Student: Which surface of the target does this binder cover? The target is coiled-coil-helix-coiled-coil-helix domain-containing protein 7 from Laurasiatheria, possibly just one domain of it.

Target: MPMVARRLRDPDINPCLSESDASTRCMDENNYDRERCSTYFLKYKNCRKFWNSIMVQRRQNGVTPSMPTAAERDEILGSMGKMPY

Starting 93-residue minibinder: MTMKEDLLELAEKVKKFIQENRKLPIIKISKDLKKALKETEEKYGDLIEDKELKTAFYWVLVYFFDDDEFDRSFADYKEDHVDELLYLIKKSN

Tutor: A mostly helical face, where the target's Met27, Tyr32, Phe41 and Tyr44 lie among charged residues such as Arg6, Arg7, Asp28, Arg34 and Lys45. The binder meets it mainly with helices 3 and 4. All structures and binding effects here are computed, with no measurements behind them.

Student: In binder helix 3, Lys51 forms a salt bridge with the target's Asp28, and Tyr58 rests against its Tyr32 and Arg34. Does the Lys51Arg/Tyr58His variant hold on as well as before?

Tutor: Yes, just as well, by prediction. Arginine keeps the bridge, while histidine lies against the target's Met27 and Tyr32. Both seem adequate stand-ins, but the starting design remains the baseline, our best so far.

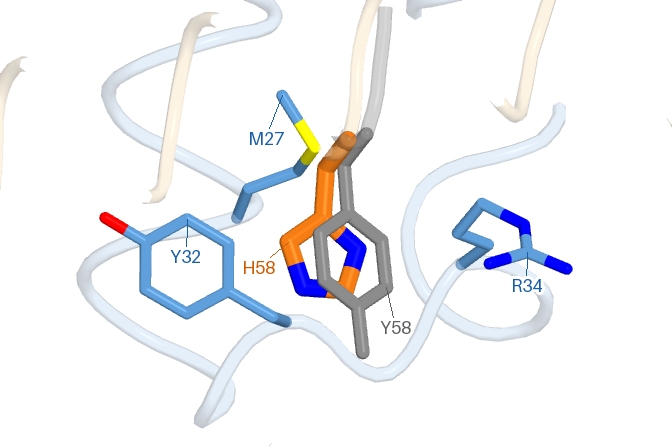
Tyr58His beside target Met27, Tyr32 and Arg34, with the old side chain gray, the new one orange and target residues blue. The close-ups each come from a single predicted structure, whose polar contacts are dashed; a bond that most other predictions lack is treated as absent in the text.

Student: Glu41 in helix 2 pairs with target Arg34, which Phe65 in helix 3 only grazes. Which way does Glu41Thr/Phe65Leu shift affinity?

Tutor: Upward, the model predicts, and this becomes the baseline. Thr41 makes no lasting contact, Leu65 still grazes Arg34, and binder Asp80 gains a salt bridge to target Arg48. That new bridge may help, but neither substitution can be credited alone.

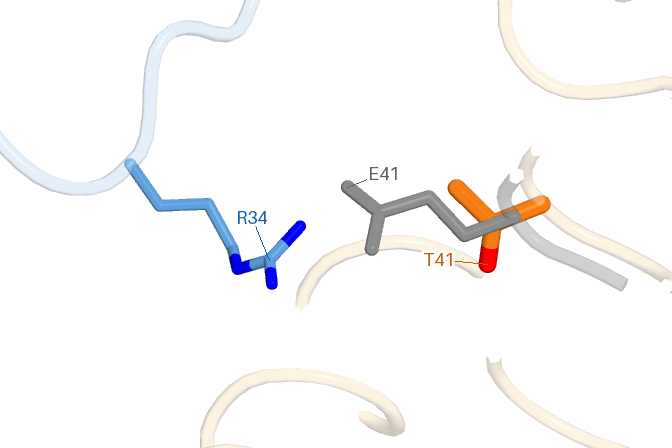
Glu41Thr with target Arg34.

Student: Tyr87 in helix 4 lies against target Met3 and Arg6. Is Tyr87Lys enhancing, neutral or detrimental?

Tutor: Detrimental, as modelled. Lysine finds no stable partner, the binder shifts, and its Glu52 loses a salt bridge to Arg6. A flexible, positive side chain probably replaces a ring poorly beside arginine.

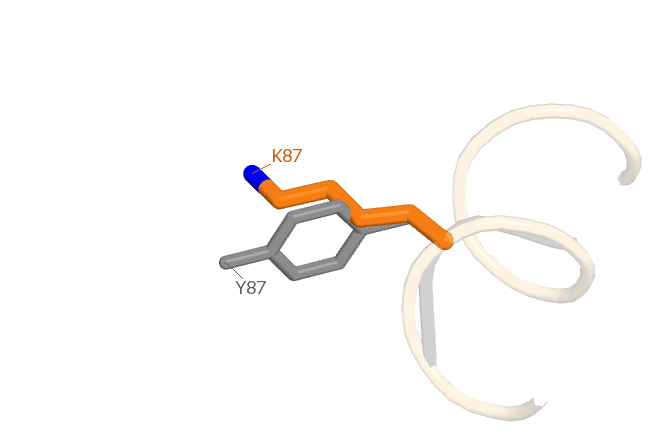
Tyr87Lys, with the old binder laid onto the new pose and no target residue close enough to draw.

Student: Tyr63 in helix 3 contacts target Tyr44 and Lys45, and loop residue Asp66 pairs with target Arg34. Would Tyr63Gln/Asp66Trp strengthen the grip?

Tutor: No, predicted binding stays roughly where it was, so the baseline stands. In a shifted pose, glutamine hydrogen-bonds to Tyr44 and tryptophan covers target Arg34 and Phe41, perhaps offsetting the lost salt bridge.

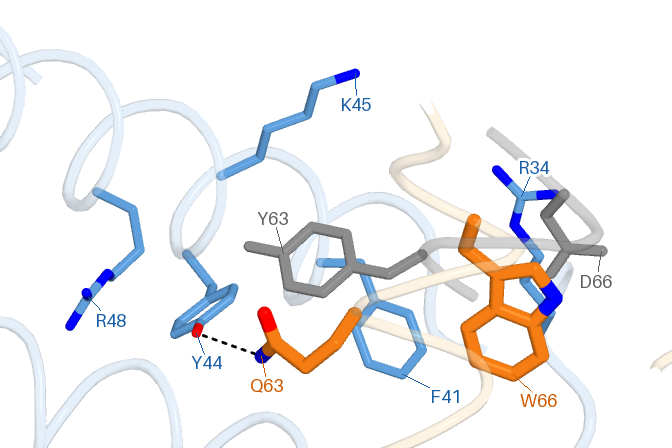
Tyr63Gln/Asp66Trp among target Arg34, Phe41, Tyr44, Lys45 and Arg48.

Student: Asp66 still has that bridge, then. His81 in helix 4 touches target Leu8 and Tyr44, hydrogen-bonding to the latter. What happens to binding with Asp66Ser/His81Phe?

Tutor: It likely falls a long way. Serine hardly reaches Arg34, and phenylalanine keeps the packing but cannot make the hydrogen bond. Binder Trp59 also loses touch with target Met27 and Phe41. Giving up both polar links may be the cost.

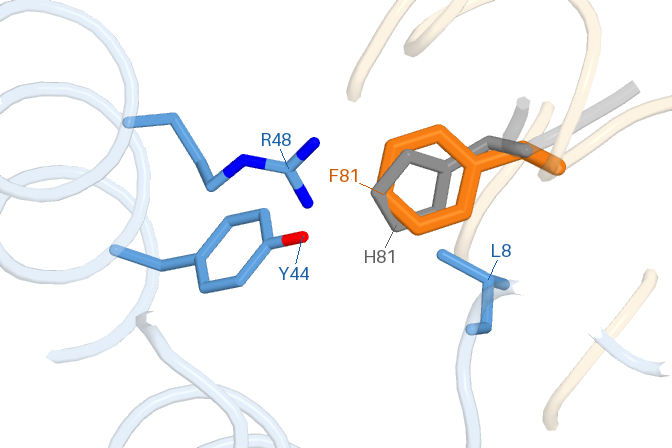
His81Phe beside target Leu8, Tyr44 and Arg48.

Student: Lys51 pairs with target Asp28, and Val62 in helix 3 sits against target Arg34 and Phe41. Does Lys51Tyr/Val62Ile hold on as well?

Tutor: No, it is predicted to hold less well. Isoleucine adds contact with target Met27, while tyrosine touches Asp28 without a charge to pair with it. I suspect the missing salt bridge, though two things change at once.

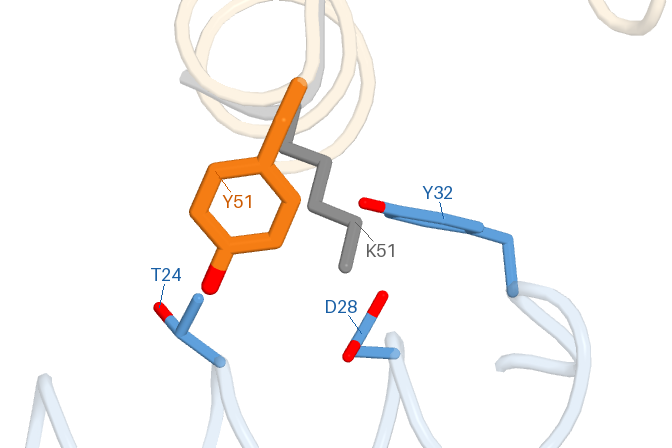
Lys51Tyr near target Thr24, Asp28 and Tyr32.

Student: Leu61 in helix 3 leans on target Arg34. Glu84 in helix 4 pairs with target Arg6 and touches Leu8. Where does Leu61Tyr/Glu84Leu send affinity?

Tutor: Sharply downward, in the prediction. Tyrosine still meets Arg34, and leucine keeps only Leu8. The pose shifts, and both binder salt bridges to Arg6 disappear. The new side chains may seat the helices poorly, but the contacts don't settle the cause.

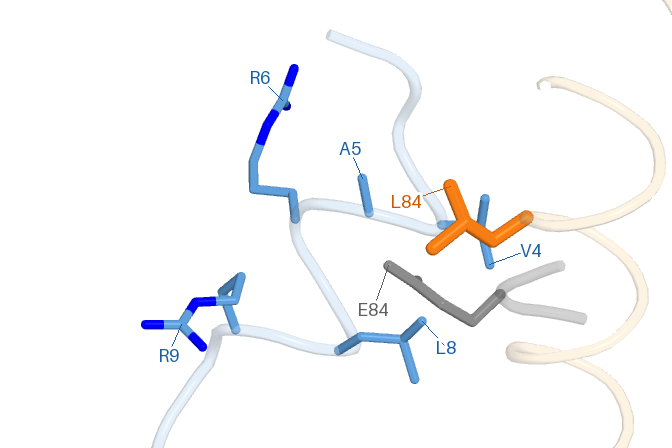
Glu84Leu near target Val4, Ala5, Arg6, Leu8 and Arg9.

Student: Tyr58 and Leu61 both touch target Arg34, and Tyr58 also meets its Tyr32. How would you classify Tyr58Phe/Leu61Phe?

Tutor: Neutral for computed affinity, and it isn't kept. Phe58 retains Tyr32, while Phe61 has no persistent contact. Their packing against Arg34 appears dispensable here.

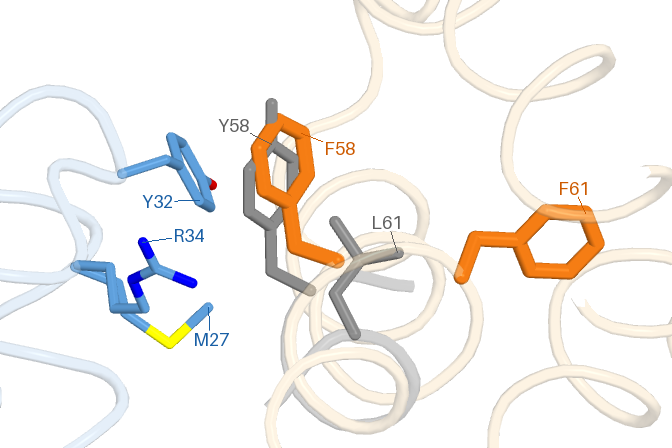
Tyr58Phe/Leu61Phe with target Met27, Tyr32 and Arg34.

Student: Val62 contacts target Arg34 and Phe41, while Leu88 in helix 4 just brushes target Arg6. Would Val62Thr/Leu88Gln tighten the grip?

Tutor: No, it weakens the modelled grip. Threonine keeps only Phe41, glutamine remains marginal, and binder Glu52 loses its bridge to Arg6. Threonine resembles valine in shape, so its polar hydroxyl beside a greasy ring is a plausible culprit.

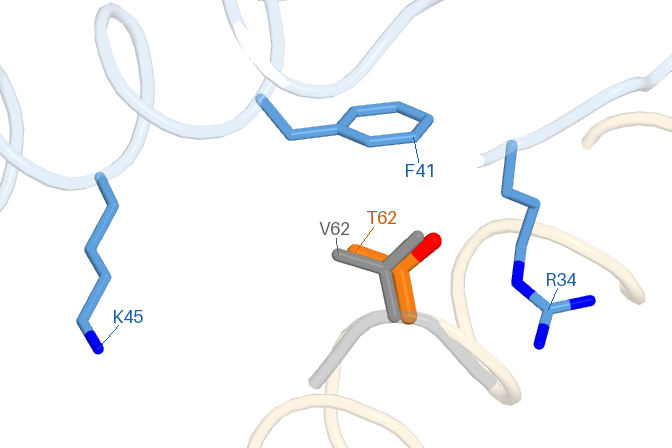
Val62Thr among target Arg34, Phe41 and Lys45.

Student: Trp59 in helix 3 nestles among target Ser23, Met27, Phe41 and Tyr44, and Leu88 still brushes Arg6. What happens with Trp59Tyr/Leu88Val?

Tutor: Binding likely stays put, as does the baseline. Tyrosine keeps all four contacts and hydrogen-bonds to target Thr24 and the Ser20 backbone, perhaps compensating for its smaller ring. Valine remains peripheral.

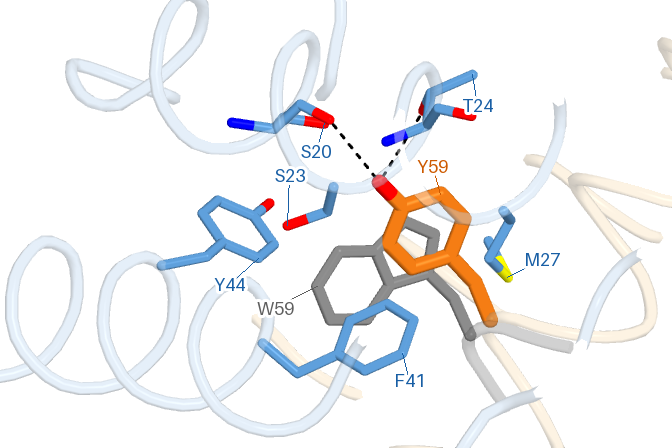
Trp59Tyr among target Ser20, Ser23, Thr24, Met27, Phe41 and Tyr44.

Student: Phe74 in helix 4 rests on target Lys49. Does Phe74Glu hold on as well as before?

Tutor: Yes, and even better by prediction, making it the new baseline. Glutamate has no regular partner, though binder Val62 gains a backbone hydrogen bond with target Lys45. A negative charge may suit this positive neighborhood, but no direct contact by Glu74 explains the gain.

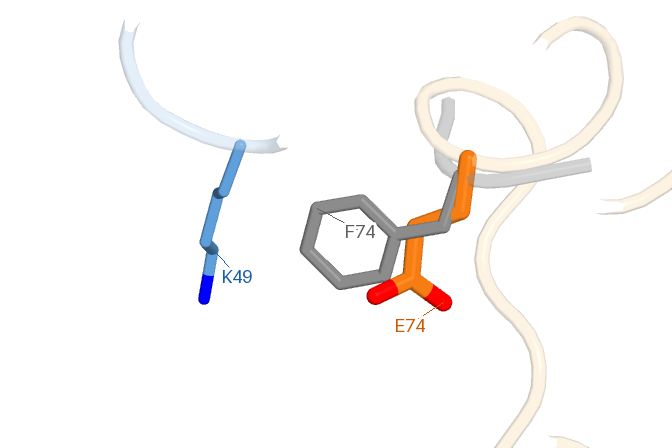
Phe74Glu with target Lys49.

Student: In helix 4, Tyr77 lies along target Arg48, Lys49 and Asn52, and Tyr87 touches target Pro2 and Arg6. Which way does Tyr77Arg/Tyr87Phe move affinity?

Tutor: Neither way; it is likely unchanged, and we keep the baseline. Arginine retains Arg48 and Asn52, and phenylalanine retains Arg6. Compared with the earlier lysine, this suggests that the ring at 87 matters more than its hydroxyl.

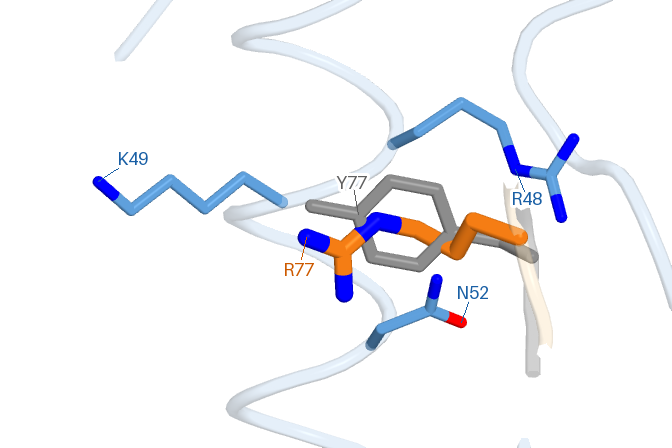
Tyr77Arg beside target Arg48, Lys49 and Asn52.

Student: Tyr58 now touches target Met27, Tyr32 and Arg34. Val62 meets target Phe41 and has that backbone bond with Lys45. Is Tyr58Phe/Val62Ile enhancing, neutral or detrimental?

Tutor: Neutral, the model says, so it isn't adopted. Phenylalanine keeps all three contacts, and isoleucine keeps Phe41 and adds Met27 but loses the backbone bond. Isoleucine seems tolerated, which points further toward Lys51Tyr in the earlier pair.

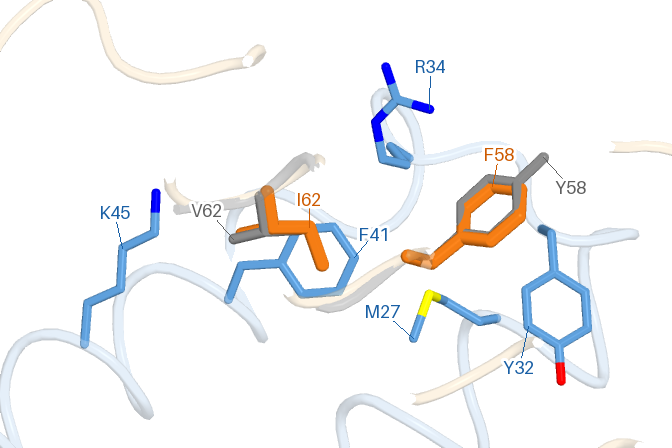
Tyr58Phe/Val62Ile among target Met27, Tyr32, Arg34, Phe41 and Lys45.

Student: Glu12 in helix 1 has no lasting target contact, while His81 still touches target Leu8 and hydrogen-bonds to Tyr44. Would Glu12Lys/His81Phe strengthen the grip?

Tutor: No, the predicted grip weakens. Lys12 makes no lasting contact either, and phenylalanine only skims Leu8. Both variants with Phe81 lose the Tyr44 hydrogen bond and fare worse, implicating that substitution, although it never appears alone.

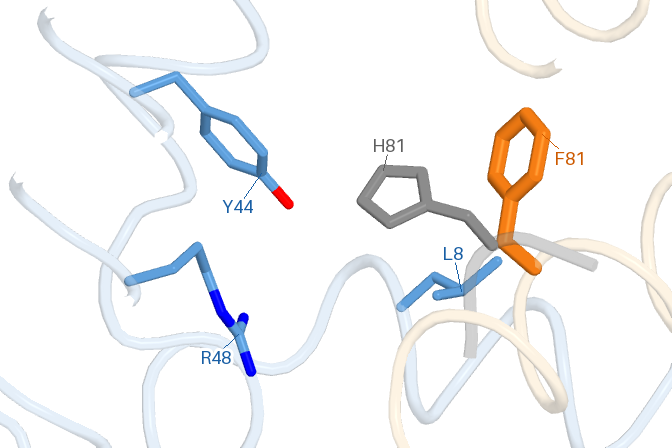
His81Phe with target Leu8, Tyr44 and Arg48.

Student: Tyr63 contacts target Tyr44 and Lys45, and Glu84 pairs with target Arg6 and touches Leu8. What happens to binding with Tyr63Leu/Glu84Gln?

Tutor: It likely goes up, giving a new baseline. Leucine merely brushes Lys45, while glutamine rests against target Ala5 and Leu8. Binder Trp59 gains contact with target Ser20 and Met27 and a hydrogen bond to Thr24, though it does so in a weaker variant too, so the cause is uncertain. Both Arg6 bridges vanish again, so their loss alone cannot explain the predicted drop with Leu61Tyr/Glu84Leu.

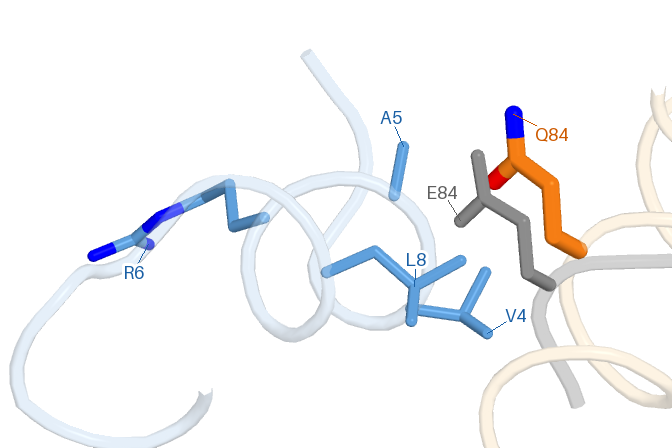
Glu84Gln beside target Val4, Ala5, Arg6 and Leu8.

Student: Loop residue Asp67 pairs with target Lys45, and Ser73 in helix 4 has a backbone hydrogen bond with target Asn52. Does Asp67His/Ser73Asp hold on as well?

Tutor: Yes, about as well in the prediction, leaving the baseline in place. Histidine scarcely meets Lys45, but Asp73 keeps the backbone bond. Binder Asp71 gains a salt bridge to target Lys49, possibly replacing the lost one.

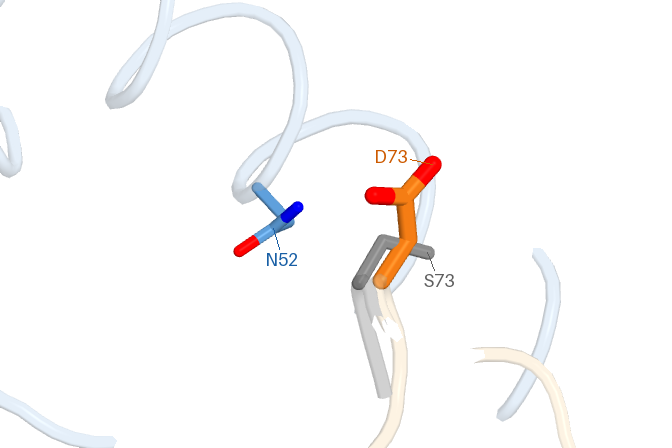
Ser73Asp with target Asn52.

Student: In helix 3, Leu63 grazes target Lys45 and Leu65 grazes target Arg34. In which direction does Leu63Met/Leu65Tyr shift affinity?

Tutor: Neither; predicted affinity is about the same, and the pair isn't kept. Methionine just reaches target Tyr44 and tyrosine just reaches Arg34, probably too lightly to matter.

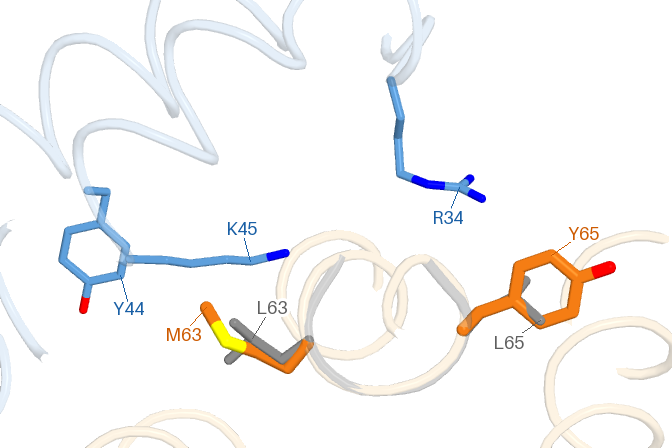
Leu63Met/Leu65Tyr near target Arg34, Tyr44 and Lys45.

Student: Which design is best overall?

Tutor: The one carrying Glu41Thr/Tyr63Leu/Phe65Leu/Phe74Glu/Glu84Gln. Its predicted binding is far better than the starting design's, and its interface is modelled with confidence.

Final sequence: MTMKEDLLELAEKVKKFIQENRKLPIIKISKDLKKALKETTEKYGDLIEDKELKTAFYWVLVLFLDDDEFDRSEADYKEDHVDQLLYLIKKSN

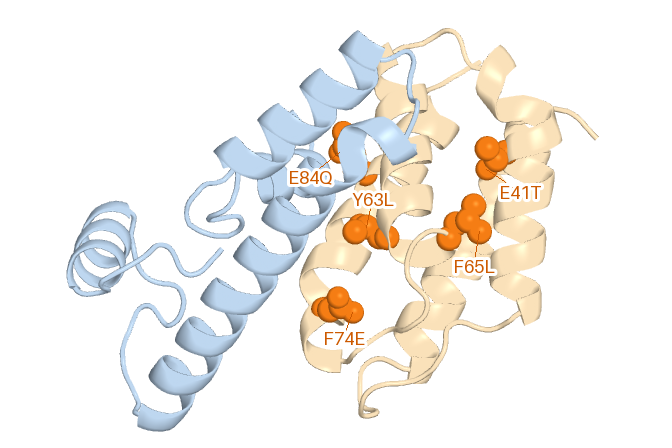
The final complex, with the target pale blue, the binder pale orange and side chains that differ from the start as orange spheres.

Student: So what does this target want from a binder?

Tutor: The predictions favor an aromatic residue at binder position 59, tryptophan or tyrosine, against target Met27, Phe41 and Tyr44, with nonpolar valine or isoleucine at 62. They favor a positive charge at 51 for target Asp28, histidine at 81 for target Tyr44, and rings at 58 and 87. The best design also pairs its Asp66, Asp67 and Asp80 with target Arg34, Lys45 and Arg7, though the first two bridges can be traded for other contacts. Glutamate beats phenylalanine at 74, and glutamine at 84 works alongside leucine at 63.

The predictions argue against lysine at 87 and, less surely because they come in pairs, tyrosine at 51 or 61, threonine at 62, serine at 66, phenylalanine at 81 and leucine at 84.